Q: What chemical problem does this site pose?

A: The target, a PsbP C-terminal domain-containing protein from Verrucomicrobiota, presents a helix beside strands and loops. Small alanines, aromatic rings and charged side chains lie close together, so a binder must cover nonpolar surface while accommodating polar groups. All structures and outcomes here are model predictions, and experiments might show otherwise.

Q: The target sequence is: MIPKVLSPLLVLLLWLTSGNALQAGKLSFSNGRFSVEIPAGWKQSSIKGESSALLQFDAPGGSGSFSAYQLPVVKERKADLEGTLTAWIRAFEKAGLKLSAKVQSQKQENFDGKPAIFGVVPVEATAQGVAVRFTYYLVLIDAKDSVILMQAALPRPLTPELQKDALSIIQSFREKSPGS

The starting minibinder, 74 residues long, is: MFIFLDSEEELEKLFEALKRSKNFKLIDEEEKDGVYEFIVFEDKDGNRFVLMNHGGFYAVFATNPEKYKEIKSQ

Backbone model:
């Protein structure tokens, strides 16, 4: 079976996917409530199987990715962004990803007017005897009646272009005004 | 790949389906405050299902999402 997290086949296909920029631009999700801007060259993923991701994109060259999720209903209590981030990272570890360096996190009080937490999670995976290293950029945003999670997975060593692209997608996040 | 579930009952159904499968083995579990927060199944090919129960957030992380479709259809 082919491991889904990091596939050597995906790395080998880098030269076959040039010049397709049809997916660039502003993309909305959650019935138009939220949006991000996807840079030129990023393509919607053709992933087989089930996923709750509302957006899923592959970076140019096919080795990095971006995903967006809307987490299930948050009760009347204040969202536990730090606890949720921790649980998300623990799921990676339980799936066999190893933390290859210290996790860095930072709370932000005003991300598009919302509380958020950022996480930088460097990992290493072994797939069929091959070590592959990635850094996850995770952002959880408290949108009151839900939590939005954005995830970028970038291969190491990090390229400045991919890092800039991933951060630009994350920083482009907006909630539409009512009635728009 | 994360797959969100609507209830603890759906998580329990998935757990029972994985226990019945001859192709998956329970390999890890983690408790927090008397509740299993994580339960991990793995097949012979190294594909894992990580069942999560975190404060009423029910999910499964599948390293091979095509395998989830097969188990769910049981």
């Amino acid at each position: 079976m082919i491991p889904k997290v990091l596939s050597p086949l995906l790395v080998l296909l880098l030269w076959l996917t040039s010049g397709n920029a049809l997916q660039a631009g502003k993309l909305s999700f959650s019935n138009g409530r939220f949006s991000v801007e996807i840079p030129a060259g990023w393509k919607q993923s053709s992933i087989k199987g089930e996923s709750s991701a509302l957006l899923q994109f592959d970076a140019p060259g096919g080795s990095g990715s971006f995903s967006a999720y809307q987490l299930p209903v948050v009760k009347e209590r204040k969202a536990d962004l730090e606890g949720t981030l921790t649980a998300w990272i623990r799921a990676f570890e339980k799936a066999g990803l190893k933390l290859s360096a210290k996790v860095q996190s930072q709370k932000q009080e005003n991300f598009d007017g919302k509380p958020a937490i950022f996480g930088v999670v460097p990992v290493e995976a072994t797939a069929q005897g091959v070590a592959v290293r990635f850094t996850y950029y995770l952002v959880l945003i408290d949108a009151k009646d839900s939590v939005i999670l954005m995830q970028a997975a970038l291969p190491r060593p990090l390229t400045p272009e991919l890092q800039k692209d991933a951060l630009s997608i994350i920083q482009s996040f907006r909630e539409k005004s009512p009635g728009s | 790949m994360f797959i969100f579930l609507d209830s603890e009952e759906e998580l329990e159904k998935l757990f029972e389906a994985l226990k019945r499968s001859k192709n998956f083995k329970l390999i890890d579990e983690e408790e927090k405050d008397g509740v299993y927060e994580f339960i991990v199944f793995e097949d012979k090919d190294g594909n894992r299902f990580v069942l999560m129960n975190h404060g009423g957030f029910y999910a499964v992380f599948a390293t091979n999402p095509e395998k989830y479709k097969e188990i769910k259809s049981q």

The first round is V40W/N64Y. The binder's Val40 rests against target Lys94, while Asn64 has no steady contact. Does this weaken or strengthen the grip?

A: It is predicted to weaken it greatly. Trp40 still meets Lys94 and Tyr64 finds no partner, but the binder's Asp28 loses its salt bridge to that lysine. The bulky indole may disturb the pairing, though either edit could be responsible.

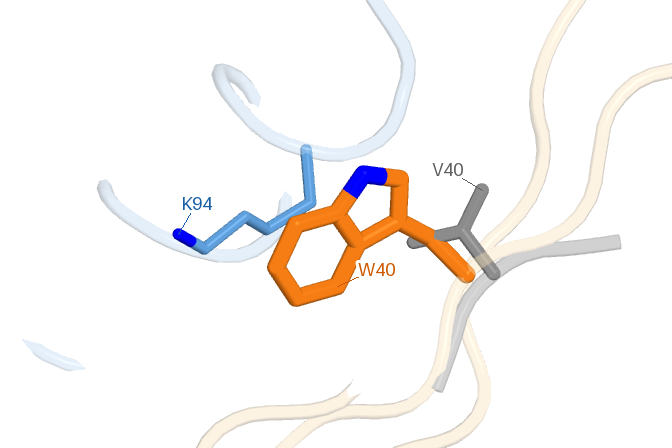
V40W beside target Lys94, with the old side chain gray, the new one orange and target residues blue. The close-ups each come from a single predicted structure, whose polar contacts are dashed; the description keeps to bonds found in a majority of the models.

Q: G55N changes a binder loop glycine with no steady target contact. What is the expected outcome?

A: Probably unchanged binding. Asn55 makes a backbone hydrogen bond to target Arg77, while the binder's His54 slips off target Gly83. Gain and loss may cancel.

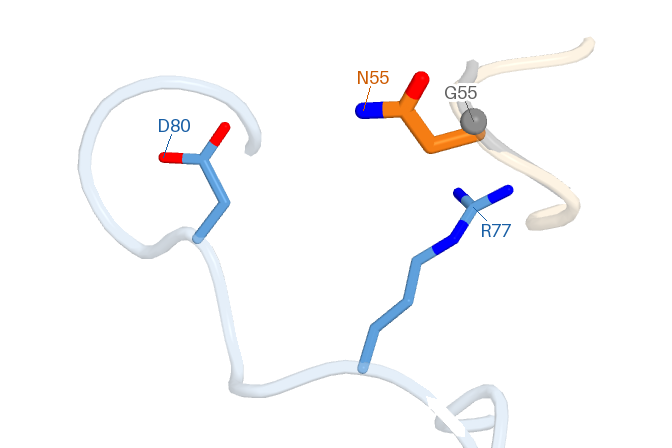
G55N with target Arg77 and Asp80.

Q: The binder's Met52 lies over Ala87 and Ala91 of the target helix. Will M52F let it engage more strongly?

A: No, less strongly, by prediction. Phe52 touches only Ala91, and the binder's Phe4 loses target Pro72. A rigid ring may fit these surroundings less easily than flexible methionine.

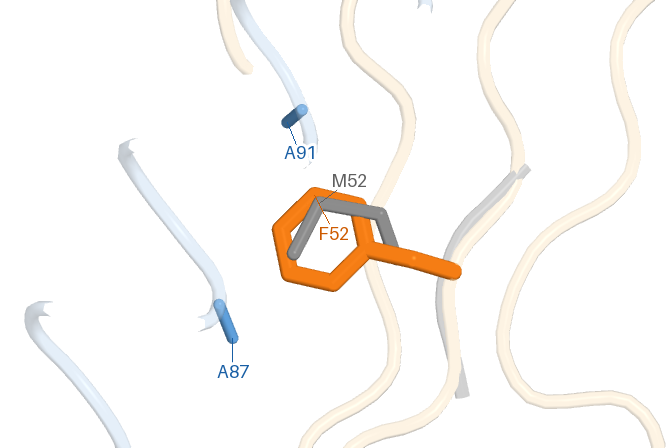
M52F with target Ala87 and Ala91.

Q: The binder's Val50 sits against target Ala91, Lys94 and Ala95. Is V50D tighter, looser or the same?

A: Far looser in the model, with no reliable bound arrangement. Burying a carboxylate against alanine methyl groups would cost it its water, probably outweighing any attraction to the lysine.

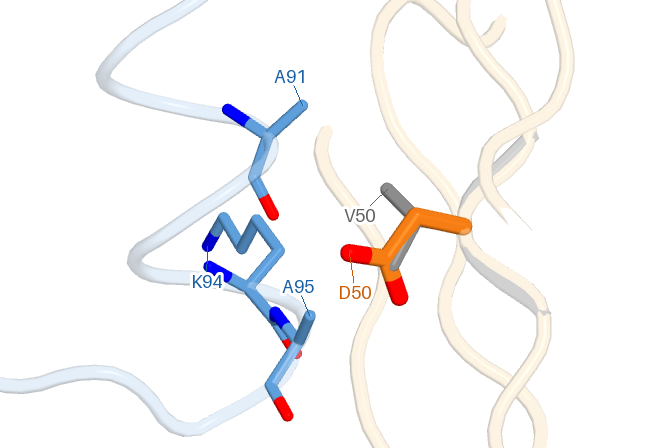
V50D laid onto the earlier design's pose, with target Ala91, Lys94 and Ala95.

Q: V50L puts leucine in place of that same valine. Is it likely to strengthen binding?

A: No, it probably weakens it greatly, and again the binder cannot be placed with confidence. Being nonpolar is evidently insufficient. Both results suggest a snug space suited to valine, whose compact, branched shape also favors a strand.

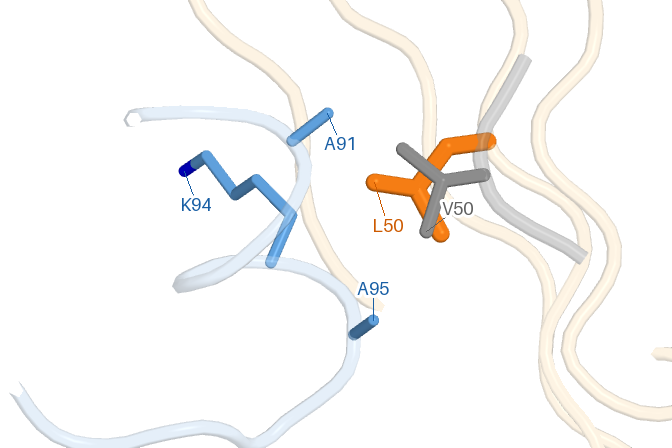
V50L with target Ala91, Lys94 and Ala95.

Q: V40D/D45N replaces the binder's Val40, which leans on target Lys94, and Asp45, a loop residue without steady contact. What happens to the grip?

A: It is predicted to weaken sharply, leaving no dependable pose. Aspartate might seem a natural partner for lysine, but valine may be serving the lysine's hydrocarbon stem. Both Val40 replacements came with a second edit, so this remains an inference.

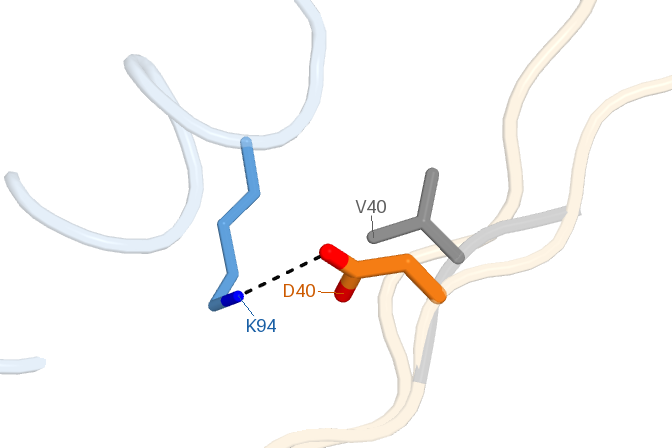
V40D with target Lys94.

Q: What is expected from E29V, at a binder strand position with no steady target contact?

A: Probably unchanged binding. Val29 makes no contact either, and likely points away. The binder loses peripheral contacts with target Ile47, Lys48 and Gly49, apparently at little cost.

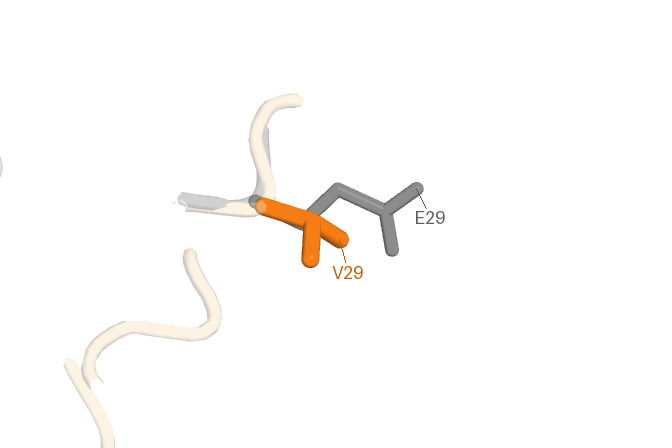
E29V, with no target residue close enough to be drawn.

Q: The binder's Glu30 forms salt bridges with target Arg90 and Lys94, and Met52 covers target Ala87 and Ala91. Will E30W/M52W engage more strongly?

A: No, far less strongly, the model suggests, and no convincing complex emerges. The pair removes a complementary charge and adds large rings facing the helix. Crowding is plausible, but the effects cannot be separated.

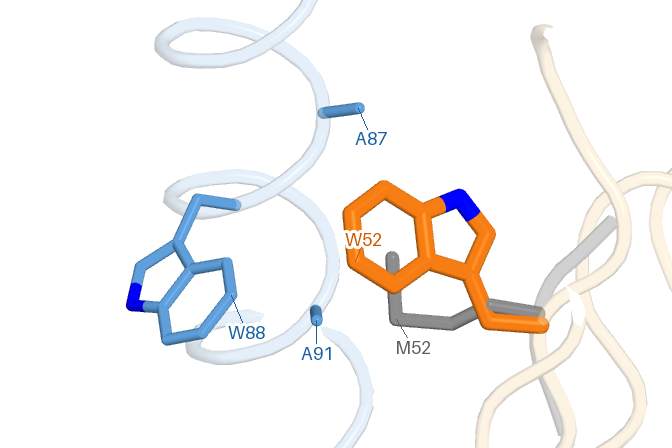
M52W with target Ala87, Trp88 and Ala91.

Q: The binder's Arg48 hydrogen-bonds to the backbone of target Lys94 and lies against Ala95. What is the verdict on R48Q?

A: Much looser by prediction, with no trustworthy placement. Carbonyls at a helix's end lack their usual partners, and arginine's long, positive side chain can cap them. Glutamine, shorter and neutral, probably cannot do the same here.

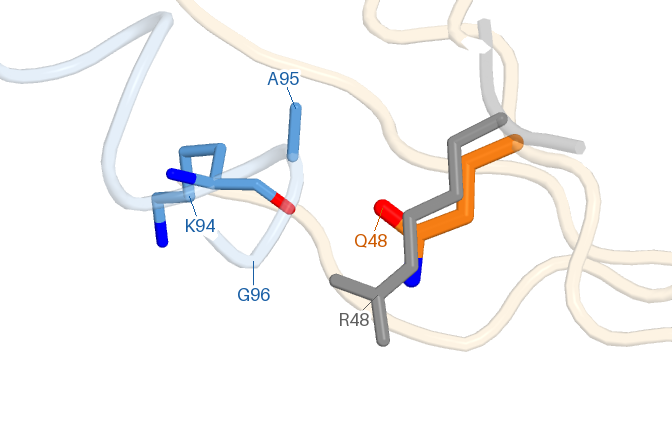
R48Q with target Lys94, Ala95 and Gly96.

Q: The binder's Met1 touches target Ile47 and Ser51, and Ile3 touches target Glu50. Is M1N/I3S likely to strengthen binding?

A: No, it probably weakens it. Asn1 keeps only Ser51, and Ser3 merely grazes Glu50 and Ser52 of the target. A new backbone hydrogen bond from binder Pro65 to Glu50 seems not to compensate for the reduced nonpolar cover.

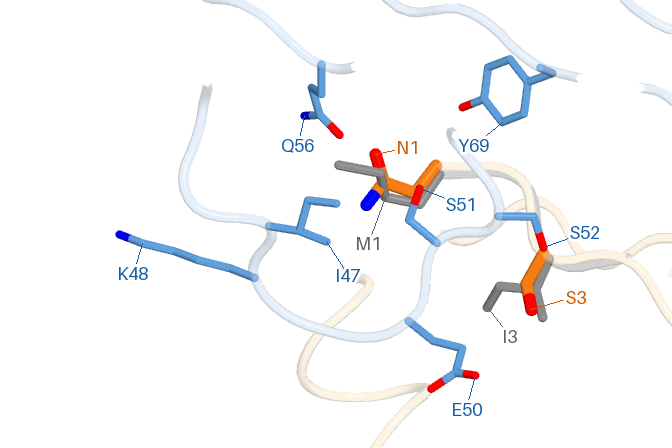
M1N/I3S with target residues including Ile47, Glu50, Ser51 and Ser52.

Q: The binder's Phe2 pairs its backbone with target Ser52 and nestles against Tyr69, Trp88 and Ala91. Does F2Q weaken or strengthen the grip?

A: It is predicted to strengthen it, making this the current lead. Gln2 keeps the backbone pairing and still touches Tyr69 and Trp88, adding a hydrogen bond to Tyr69. The binder's Phe57 and Phe61 now reach Trp88 too. The amide probably suits the tyrosine's polar hydroxyl, while the slimmer side chain may let neighbors settle closer.

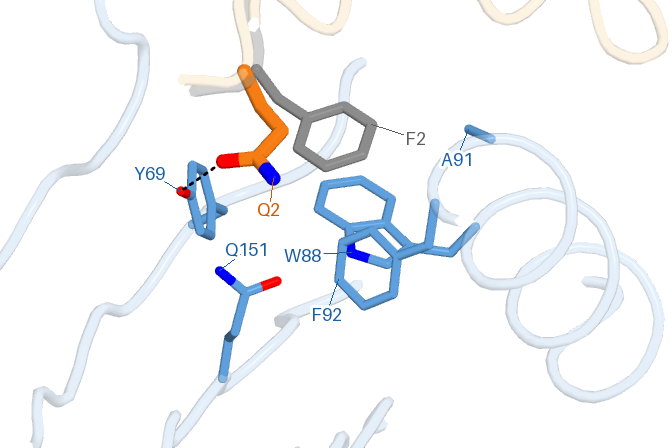
F2Q with target Tyr69, Trp88, Ala91, Phe92 and Gln151.

Q: With Gln2 carried forward, next is F4I/M52F. The binder's Phe4 has a backbone hydrogen bond to target Ser52 and contacts Tyr69, Leu71, Pro72 and Trp88. Binder Met52 now touches only target Ala87. What is the expected outcome?

A: Probably improved binding, and both edits join the current lead. Ile4 keeps those contacts except Pro72, Phe52 meets Ala87 and Trp88, and binder Gln2 adds a hydrogen bond to target Gln151. M52F alone fared worse earlier, so context appears to matter. Smaller residues at binder positions 2 and 4 may make room for the ring, though neither new edit can take sole credit.

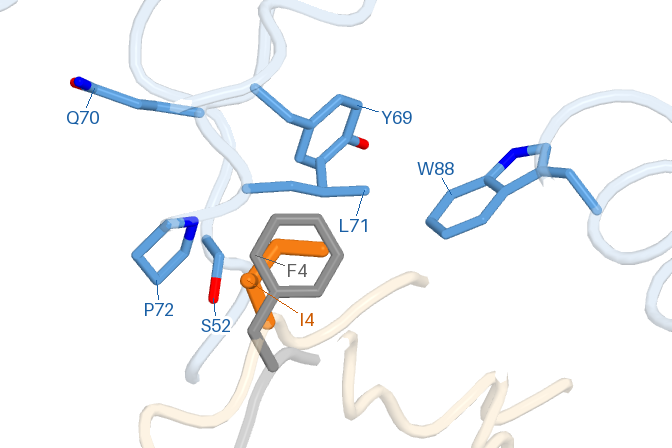
F4I with target residues including Ser52, Tyr69, Leu71, Pro72 and Trp88.

Q: The binder's Glu30 still pairs with target Arg90 and Lys94. Will E30Q engage more strongly?

A: No, about as strongly in the prediction, so the current lead stands. Gln30 trades the salt bridges for a hydrogen bond to Lys94. Exposed ion pairs compete with water, which may explain why a neutral partner suffices.

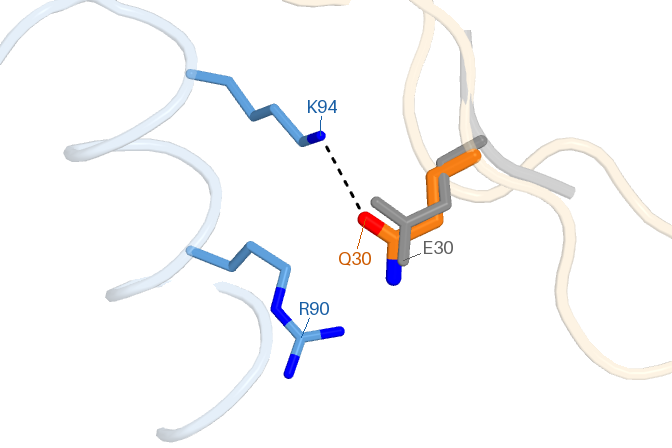
E30Q with target Arg90 and Lys94.

Q: The binder's Lys72 now only brushes target Glu50. Is K72I tighter, looser or the same?

A: The same, as modelled. Ile72 has no steady contact, and the lysine probably had little to contribute in the current lead.

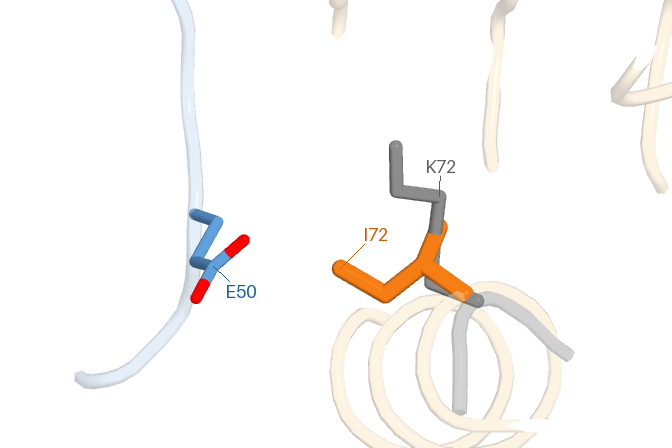
K72I with target Glu50.

Q: The binder's Gly56 skims target Pro72 and Arg77, while Tyr58 has no steady contact. Is G56E/Y58I likely to strengthen binding?

A: No, it probably weakens it. Glu56 only grazes target Pro72, Val73, Val74 and Arg77, and Ile58 touches nothing steadily. Binder Gln2 loses its bond to target Gln151, and binder Ile4 leaves target Tyr69. Either edit might shift the binder's sheet, but the contacts do not settle the cause.

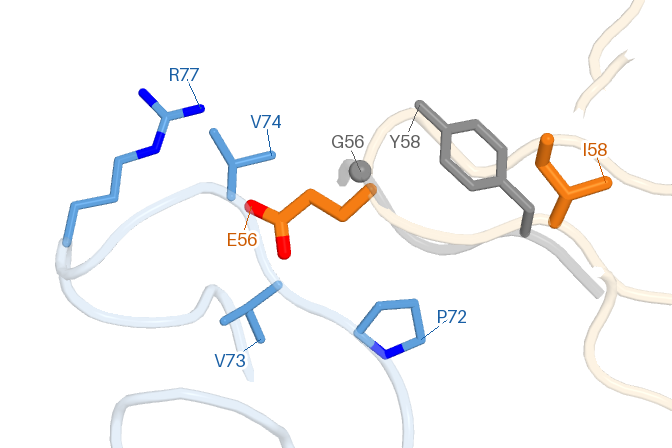
G56E/Y58I with target Pro72, Val73, Val74 and Arg77.

Q: The binder's Ile4 lies against target Ser52, Tyr69, Leu71 and Trp88, and Phe52 against target Ala87 and Trp88. How does I4K/F52I affect the grip?

A: It is predicted to weaken it greatly. Lys4 retains only the backbone hydrogen bond to Ser52, Ile52 touches just target Ala91, and binder Gln2 loses its backbone pairing. Both edited positions leave Trp88, so a new charge and a missing ring probably undo the nonpolar core, in unknown shares.

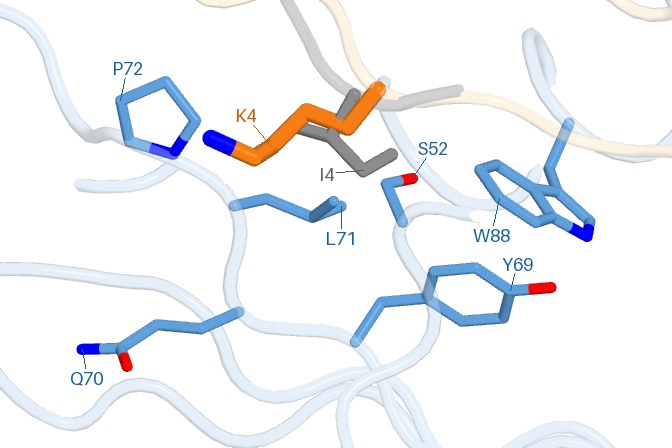
I4K with target residues including Ser52, Tyr69, Leu71 and Trp88.

Q: The binder's His54 hydrogen-bonds to the backbone of target Gly83 and touches Thr84 and Ala87. Binder Phe57 covers target Leu71, Pro72, Val73, Thr84 and Val147. What is expected from H54Y/F57M?

A: Probably unchanged binding. Tyr54 keeps the packing and bonds to target Asp80 instead, while Met57 gives up Pro72 and Val73. Both positions may be tolerant, or a gain may offset a loss.

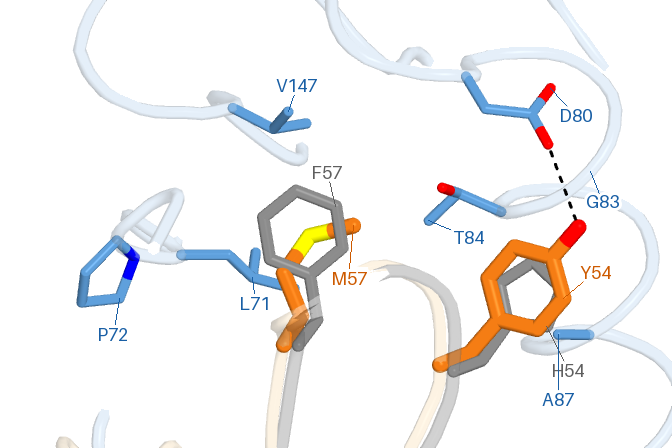
H54Y/F57M with target residues including Leu71, Pro72, Asp80, Gly83 and Thr84.

Q: The binder's Phe38 spans target Ala87, Arg90, Ala91 and Lys94. Will F38L engage more strongly?

A: No, about as strongly, according to the model. Leu38 keeps Arg90 and Ala91, while binder His54 gains hydrogen bonds to target Asp80 and the Thr84 backbone. A smaller nonpolar side chain seems adequate, perhaps helped by that adjustment.

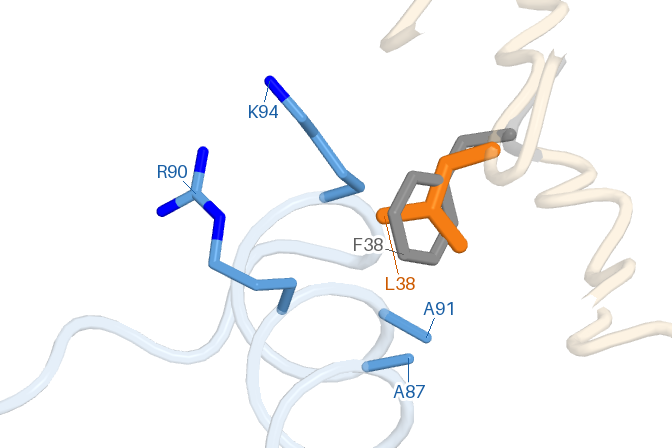
F38L with target Ala87, Arg90, Ala91 and Lys94.

Q: Which design comes out best overall?

A: The one carrying F2Q/F4I/M52F, predicted to bind better than the start, with a confidently modelled interface. Its sequence is: MQIILDSEEELEKLFEALKRSKNFKLIDEEEKDGVYEFIVFEDKDGNRFVLFNHGGFYAVFATNPEKYKEIKSQ

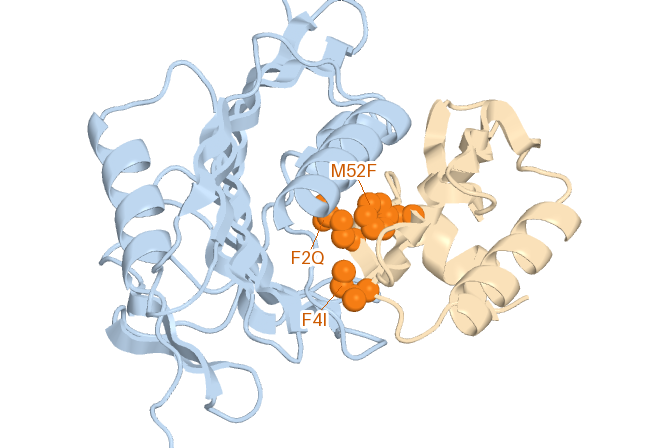
The final complex, with the target pale blue, the binder pale orange and side chains that differ from the start as orange spheres.

Q: What does this target want from a binder?

A: The predictions favor a close-fitting nonpolar face with well-placed hydrogen bonds around it. On the target helix, that means compact Val50 against Ala91 and Ala95, Arg48 reaching the backbone of Lys94, and probably Val40 along that lysine's stem. The binder's first strand should keep its backbone bonds to target Ser52, with Gln2 offering an amide to target Tyr69 and Gln151. Binder Ile4 and Phe52 are favored together around target Trp88, and nonpolar residues appear preferable at binder positions 1 and 3.

There is more modelled freedom at binder positions 29, 55 and 72. Position 30 accepts glutamine, position 38 accepts leucine, and positions 54 and 57 tolerate tyrosine and methionine as a pair.

The predictions argue against charge or extra length at position 50 and against shortening Arg48 to glutamine. Less certainly, since these edits came in pairs, they disfavor charge at positions 4 and 40, tryptophan facing the helix, and changing Gly56 and Tyr58. They also suggest judging a ring at position 52 together with its neighbors.